Tuning an antibody Fv against a DUF559 domain-containing protein

The surface this antibody covers is largely helical and rich in arginine, with an aspartate toward one end and a small nonpolar patch toward the other. It belongs to a DUF559 domain-containing protein from Betaproteobacteria. Every structure and every judgment about binding here comes from computational prediction rather than measurement.

Target sequence: MQRISPQSRNFSRQLRSKMTDAESHLWRRLRGRQIDGLKFRRQHPVGKFILDFACIEVKLAIEVHGGQHGELLTSDRTRTEWLEQQGWKILRFWNNEVLQNTGDVVEQIHRTITVSLNLNTPSP

Starting heavy-chain (VH) and light-chain (VL) sequences: VH: QVQLVQSGAEVKKPGASVKVSCKASGYTFTDFMIHWVRQAPGQGLEYMGWINPNNGNSNYAQKFQGRVTMTRDTSISTVYMEVRRLRSDDTAVYYCATEVDDEDVWGQGTLVTVSS VL: DIVMTQSPSSLSASVGDRVTITCRASQNILKYLHWYQHEPGKAPKLLIYAASSLYGGVTSRFSGSGSGTDFTLTISTLQPEDFATYYCLQNLYFPDTFGGGTKVDIK

Predicted structure:
């Protein structure tokens, strides 16, 4: 189990008070265990990275970006590779996608969780 | 405890404007959106839109576009909702609401009466 | 906008009755359907969120079910304090939209 560093914890507190419109919009659907009773957390630190939203139980990270589609930086690829080595699944959405197509975004998250739960359930 | 306290009842003439305040306490004001809902006499609840207190951005249901403006003052943890060019069918109780962690919190409501 | 069709628009019932209220969404809203109780002069009170989850502090006489487009609120044993108007709300798609309401009156 990876523990949250004091520096990451403090940074996470600051970021939790700074949600964008898209992040606030999406959090409204993730909070309160509304997806299969699973708890999502905001601004969750993992190693040296801070995840926009995280469900620890299924190791799902959700990231909301303001840039154009296809502007993936090398640091984003390195971040993804490291997180995947730690067992995390990463979903990324653009701000306008979250704001304009909220239902589709939430449905994709739900499907991803369903797949994760089925893979963790013993076969009969 | 999370609380939303609204300004008092108002009586206005058609064509005027009204500005209702909603003061938040008991949580970090800038962390959560505030929504506005109204109910005209004998009618159901009607969603108006939201404001993000962190940046002041807002979005309104189509019916209210162009007549409603939401603003905030972070120094006093207060949002404002203004309806311009009031008509008699804007007579309603106006509520602010927020969803803080696992709490669903509503203001007490503000009656706005529009009469000639 | 998502249209929420709530029925019945009103009903009369006695204390002790089982009451069932339905809500239909004009498109799939998954489980993002919430039930509110409202008395004039008071703020709306959340009862059930995410179709079937009981909000904290709400009596277990209230229950919800459904997903997709068809949803039901049930009051298992109606009490005097339950005479109110009930609204469903969807919040998956902007703007949030309420059903037309169901007024539950004493018989």
């Amino acid at each position: 189990m990876q523990r949250i560093s004091p520096q990451s914890r403090n940074f996470s507190r600051q970021l939790r008070s700074k949600m964008t419109d898209a992040e606030s919009h999406l959090w409204r659907r993730l909070r309160g265990r509304q997806i299969d009773g699973l708890k999502f957390r905001r601004q969750h630190p993992v190693g040296k990275f801070i995840l926009d939203f995280a469900c620890i139980e299924v190791k799902l990270a959700i990231e909301v970006h303001g840039g154009q589609h296809g502007e993936l930086l090398t640091s984003d690829r390195t971040r993804t590779e490291w997180l995947e080595q730690q067992g995390w699944k990463i979903l990324r959405f653009w701000n306008n996608e979250v704001l304009q197509n909220t239902g589709d975004v939430v449905e994709q998250i739900h499907r991803t969780i369903t797949v994760s739960l089925n893979l963790n359930t013993p076969s009969p | 405890q999370v609380q939303l306290v609204q300004s008092g009842a108002e009586v206005k003439k058609p064509g005027a404007s009204v500005k209702v305040s909603c003061k938040a306490s008991g949580y970090t004001f800038t962390d959560f959106m505030i929504h506005w809902v109204r109910q005209a006499p004998g009618q159901g609840l009607e969603y108006m839109g939201w404001i993000n207190p962190n940046n002041g951005n807002s979005n309104y249901a189509q019916k209210f576009q162009g007549r409603v403006t939401m603003t905030r003052d972070t120094s006093i943890s207060t949002v404002y909702m203004e309806v311009r060019r009031l008509r008699s069918d804007d007579t309603a109780v106006y509520y602010c609401a927020t969803e803080v962690d696992d709490e669903d919190v509503w203001g007490q409501g503000t009656l706005v009466t529009v009469s000639s | 906008d998502i249209v929420m069709t709530q029925s019945p628009s009103s009903l009369s019932a006695s204390v002790g009755d089982r009451v069932t209220i339905t809500c239909r969404a004009s498109q799939n809203i998954l489980k993002y359907l919430h039930w509110y109780q409202h008395e004039p002069g008071k703020a709306p009170k959340l009862l059930i969120y995410a179709a079937s989850s009981l909000y904290g502090g709400v009596t277990s006489r209230f229950s919800g079910s459904g997903s997709g487009t068809d949803f039901t609120l049930t009051i298992s044993t109606l009490q005097p304090e339950d005479f109110a108007t009930y609204y469903c709300l969807q919040n998956l798609y902007f703007p949030d939209t309420f059903g037309g309401g169901t007024k539950v009156d004493i018989k």

Residues are numbered sequentially along each chain, not by an antibody numbering scheme. In the starting model, heavy-chain N52, N55 and N57 hydrogen-bond to target D21, while heavy-chain E99 and light-chain D96 form salt bridges with target R28. The light chain also covers target R29, Q34, G103 and V106. Each design mutates the template, meaning the best design so far, and is compared with it.

Between the template and a design carrying heavy-chain N54H, the better predicted binder is the template. This CDR-H2 asparagine only grazes target K18 and M19, and the histidine makes no consistent contact with the target. The larger ring brings nothing new here, although so small a change in contacts does not really explain the decline.

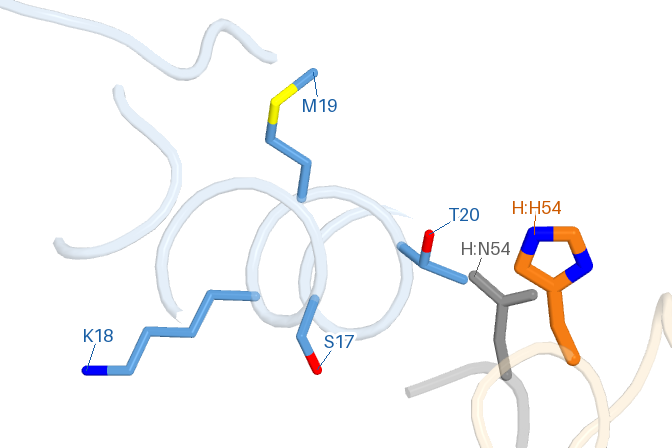
Heavy-chain N54H near target S17, K18, M19 and T20, with the old side chain in gray, the new one in orange and target residues in blue. These views use one predicted model apiece and draw its polar contacts as dashes; the text counts only contacts that most of the models share.

The likely effect of light-chain Y49D is much weaker binding. Y49 is a framework residue that hydrogen-bonds to the backbone of target G32 and rests against target Q34. With aspartate, the complex cannot be modelled reliably. A short, charged side chain probably cannot replace the reach and surface of the ring.

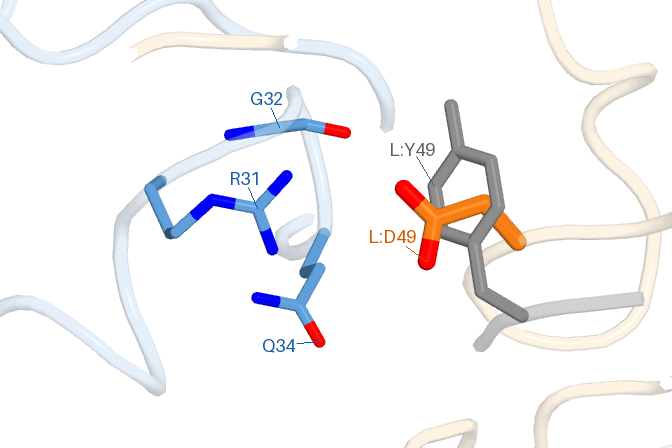
Light-chain Y49D beside target R31, G32 and Q34.

If the antibody acquires light-chain D96E, the complex is expected to be far less stable. D96, in CDR-L3, forms a salt bridge with target R28, and the glutamate design has no dependable binding geometry. Since the charge is unchanged, the extra methylene is the suspect: it may push the carboxylate out of position in a tight space.

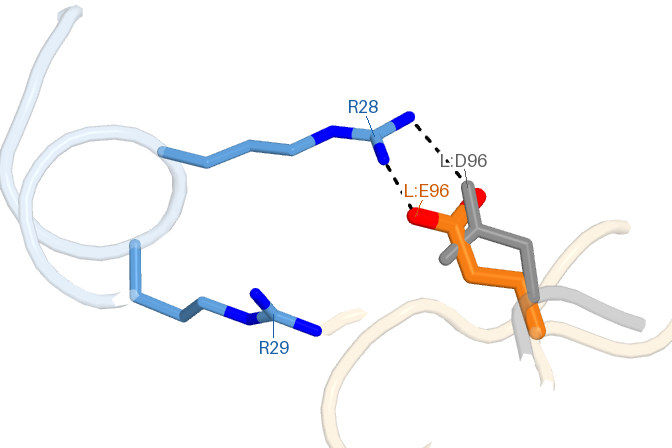
Light-chain D96E with target R28 and R29.

For heavy-chain D31N, the prediction is essentially no change in binding. The CDR-H1 aspartate lies against target S17, whereas the asparagine brushes target R16 through M19. The negative charge seems to contribute little at this spot, and the template keeps its aspartate.

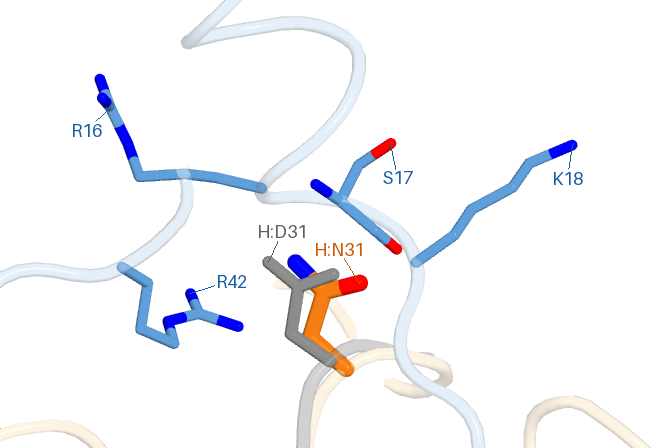
Heavy-chain D31N near target R16, S17, K18 and R42.

Predicted binding by the light-chain Y32G design falls far behind that of the template. This CDR-L1 tyrosine hydrogen-bonds to the backbone of target R29 and nestles against target R29, Q34 and V106. Glycine removes the side chain altogether, and no trustworthy complex emerges, suggesting that the tyrosine is an anchor.

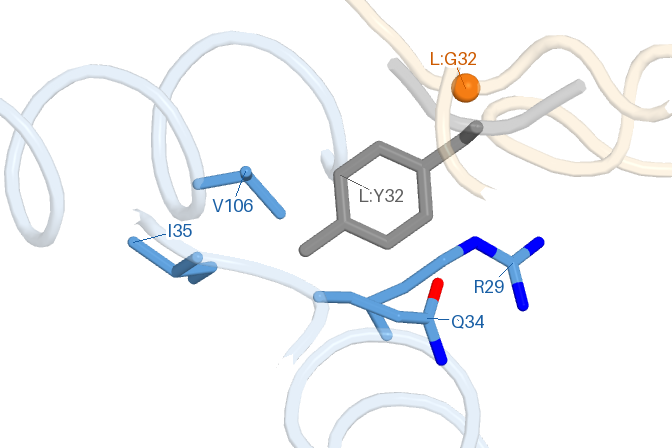
Light-chain Y32G among target R29, Q34, I35 and V106.

Of the template and the heavy-chain N57A design, the template is by far the better predicted binder. N57, in CDR-H2, both touches and hydrogen-bonds to target D21. With alanine, the antibody's placement becomes uncertain. A methyl group cannot donate a hydrogen bond, so it probably leaves the target carboxylate short of a needed partner.

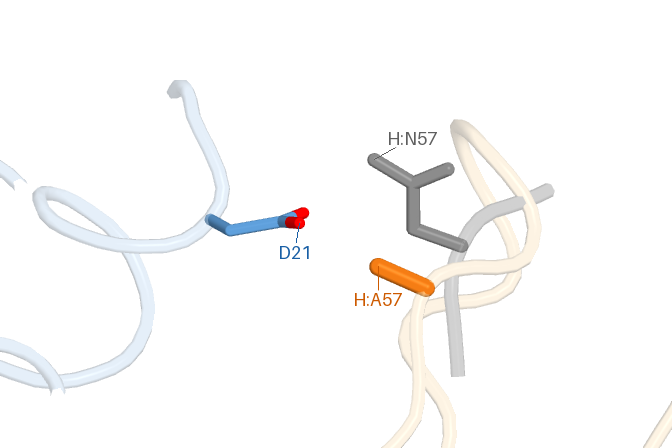
Heavy-chain N57A next to target D21.

Light-chain Y32D is likely to weaken binding severely. The tyrosine's contacts with target R29, Q34 and V106 give way to a model too uncertain to interpret. An acid might seem attractive near an arginine, but the original hydrogen bond goes to the backbone, and aspartate offers neither a comparable donor nor a broad nonpolar face.

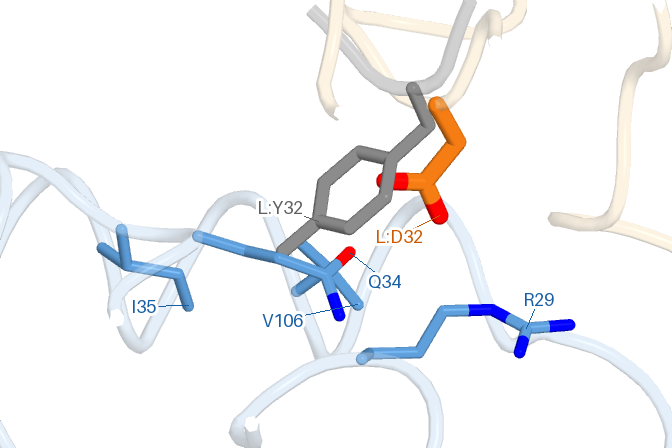
Light-chain Y32D among target R29, Q34, I35 and V106.

With heavy-chain F32D, the complex is predicted to be more stable. The CDR-H1 phenylalanine only skims target R42, whereas aspartate forms a salt bridge with it. Other contacts appear too: the heavy-chain D31 backbone hydrogen-bonds to target R42, the light-chain L92 backbone hydrogen-bonds to target R29, and light-chain L30 meets target V106. Trading an underused ring for a complementary charge plausibly settles the wider interface. This design becomes the template.

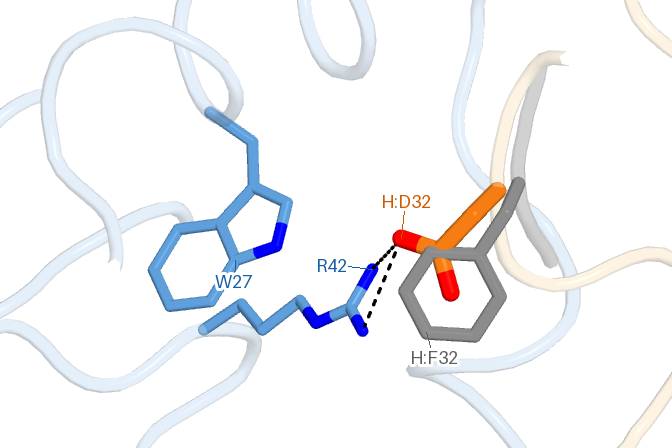
Heavy-chain F32D with target W27 and R42.

For light-chain Y32K, the prediction is reduced binding. Lysine keeps the contact with target R29 and the hydrogen bond to its backbone, and it hydrogen-bonds to target Q34. However, it loses the tyrosine's packing against target Q34 and V106. A long donor apparently reproduces the polar role but covers less surface, and it also puts a positive charge near an arginine.

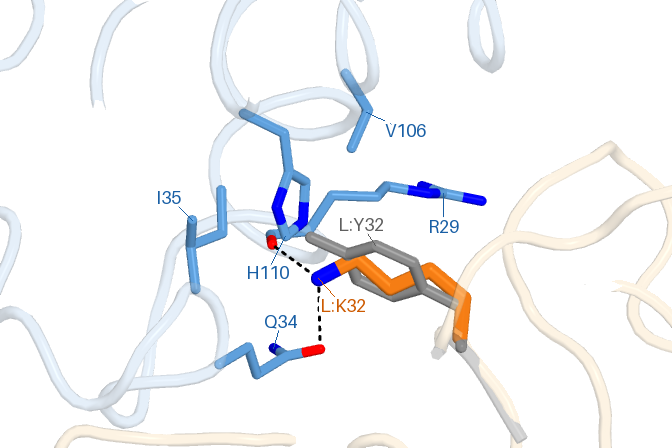
Light-chain Y32K among target R29, Q34, I35, V106 and H110.

Modelled binding by the heavy-chain N55K design trails that of the template by a wide margin. The CDR-H2 asparagine hydrogen-bonds to target D21, but lysine makes only glancing contact with target M19, T20 and D21. Heavy-chain N57 also loses its packing against that aspartate. Despite the favorable charge, lysine seems too long for this close arrangement.

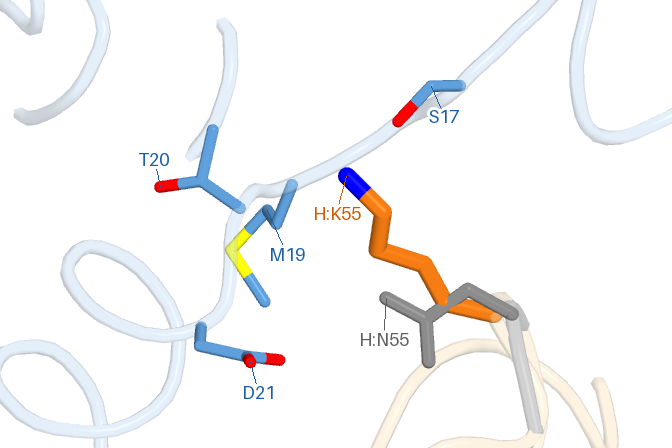
Heavy-chain N55K near target S17, M19, T20 and D21, with the old binder superimposed on the new pose.

Comparing heavy-chain N55H with the template, the better predicted binder is the template. Histidine gives up the hydrogen bond to target D21, instead bonding to the backbone of target M19 and leaning on target T20. Across the interface, light-chain L30 loses its contact with target V106, and light-chain Y49 and L92 lose their hydrogen bonds. The new contacts apparently do not repay these losses.

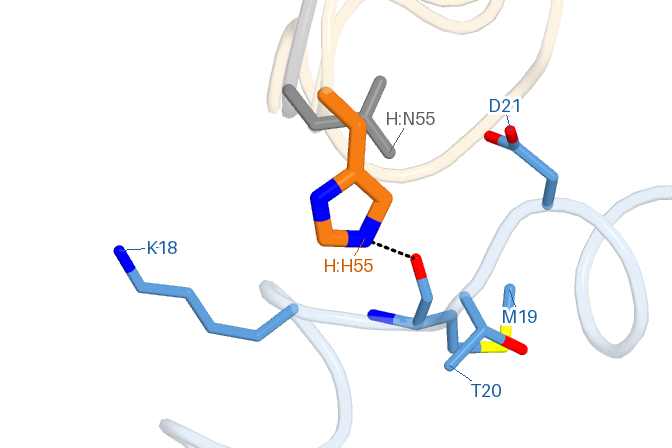
Heavy-chain N55H beside target K18, M19, T20 and D21.

The expected effect of light-chain Y32E is much weaker binding. No credible complex is obtained once glutamate replaces the tyrosine lying against target R29, Q34 and V106. It reaches farther than aspartate, but it probably has the same shortcoming, with no donor for the target backbone and no ring to cover the valine.

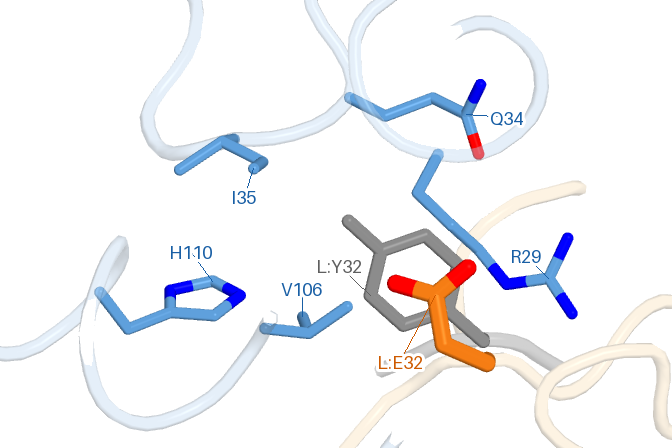
Light-chain Y32E among target R29, Q34, I35, V106 and H110.

Given light-chain L92E, the complex should be far less stable, according to the prediction. This CDR-L3 leucine sits against target G103 and V106 while its backbone hydrogen-bonds to target R29. The glutamate design has no well-defined bound arrangement. Its backbone could in principle make the same bond, so the likelier problem is a charge pressed onto a nonpolar patch.

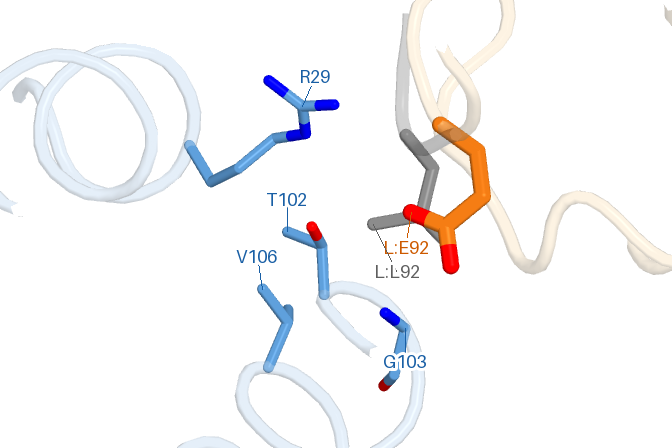
Light-chain L92E near target R29, T102, G103 and V106.

For heavy-chain N55T, the prediction is enhanced binding. Threonine keeps the asparagine's hydrogen bond to target D21 and also fits snugly against that residue. Heavy-chain M33 gains contact with target H25, although light-chain Y49 and L92 lose their hydrogen bonds to the target. Considered alongside lysine and histidine, this suggests that the position suits a compact donor able to stay on the aspartate. The template now carries heavy-chain F32D/N55T.

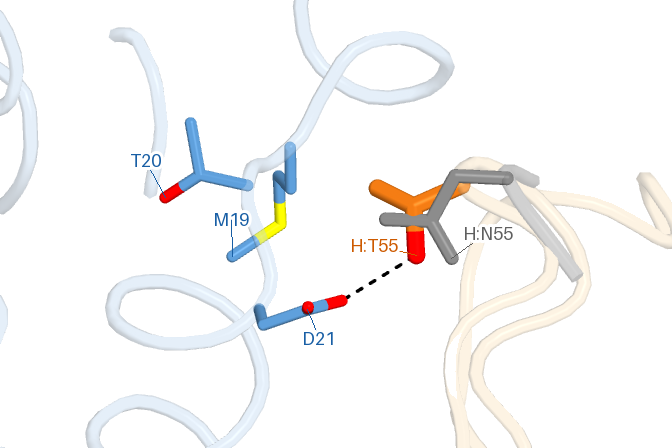
Heavy-chain N55T with target M19, T20 and D21.

On this template, predicted binding with heavy-chain N54H resembles binding without it. The asparagine now lies against target K18 and hydrogen-bonds to the backbone of target M19. Histidine touches target S17 and K18 and bonds to the backbone of S17 instead. That looks like an even exchange, so N54 stays. The same mutation was unfavorable earlier, a reminder that a modelled effect can depend on the surrounding sequence.

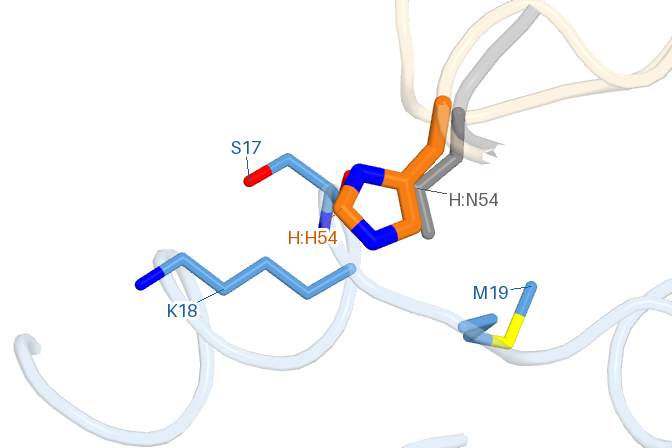
Heavy-chain N54H near target S17, K18 and M19.

Of the template and the light-chain Y93E design, the better predicted binder is the new design. The CDR-L3 tyrosine simply rests on target G103, whereas glutamate hydrogen-bonds to that residue's backbone. G103 lies near the start of a helix, where free backbone NH groups often welcome a carboxylate, which may explain the gain. The mutation joins the template.

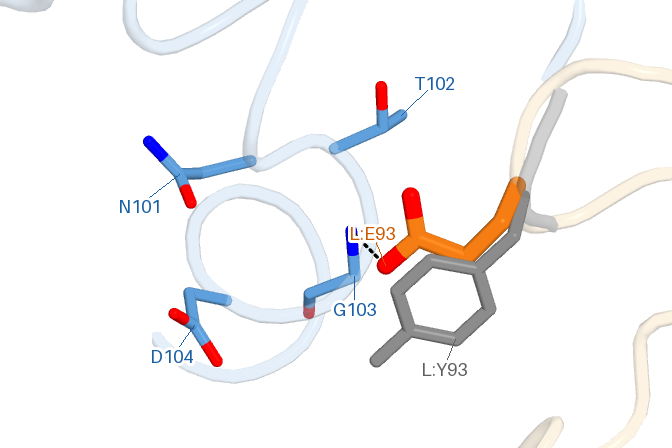
Light-chain Y93E beside target N101, T102, G103 and D104.

Light-chain N91Q is likely to leave binding about where it is. In this CDR-L3 position, asparagine and glutamine both lie against target R28 and use their backbone to hydrogen-bond to target R29. The extra length seems to be tolerated without adding anything, and N91 is retained.

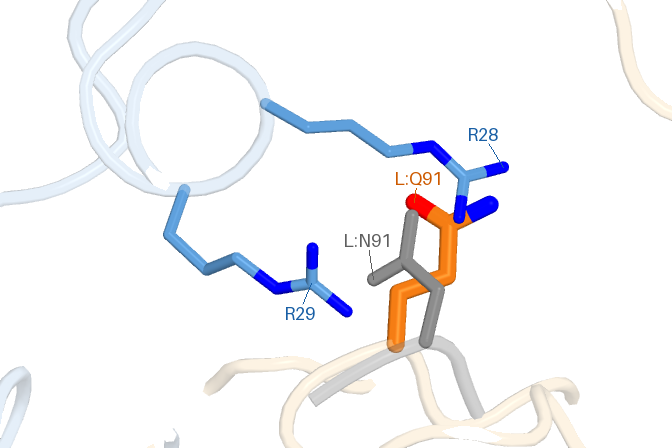
Light-chain N91Q with target R28 and R29.

The best design overall combines heavy-chain F32D/N55T with light-chain Y93E. It is predicted to bind far better than the starting antibody, and its interface is modelled with confidence.

Final sequences: VH: QVQLVQSGAEVKKPGASVKVSCKASGYTFTDDMIHWVRQAPGQGLEYMGWINPNTGNSNYAQKFQGRVTMTRDTSISTVYMEVRRLRSDDTAVYYCATEVDDEDVWGQGTLVTVSS VL: DIVMTQSPSSLSASVGDRVTITCRASQNILKYLHWYQHEPGKAPKLLIYAASSLYGGVTSRFSGSGSGTDFTLTISTLQPEDFATYYCLQNLEFPDTFGGGTKVDIK

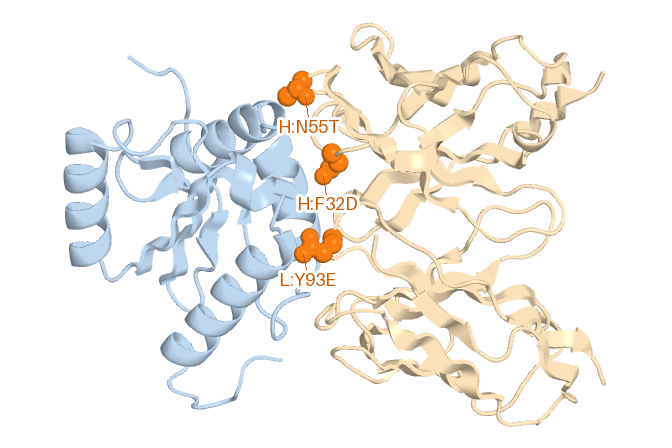
The whole final complex, with the target in pale blue, the antibody in pale orange and side chains that differ from the start as orange spheres.

The predictions favor a binder that meets this target's charges with side chains of the right length. Target R28 is paired with heavy-chain E99 and light-chain D96, where the shorter acid is strongly preferred, and target R42 is best served by aspartate at heavy-chain 32. Target D21 calls for compact hydrogen-bond donors: heavy-chain N52, T55 and N57. Bulky residues at heavy-chain 55 and alanine at heavy-chain 57 are disfavored.

Around target R29, Q34 and V106, the models favor an aromatic donor at light-chain 32 and a nonpolar side chain at light-chain 92. Tyrosine is also much preferred to aspartate at light-chain 49, even though its hydrogen bond is absent from the final model. Acids are best avoided at all three positions, however basic the surface looks. The predictions reward a new negative charge where it has a specific partner, as heavy-chain D32 has in target R42 and light-chain E93 has in the backbone of target G103.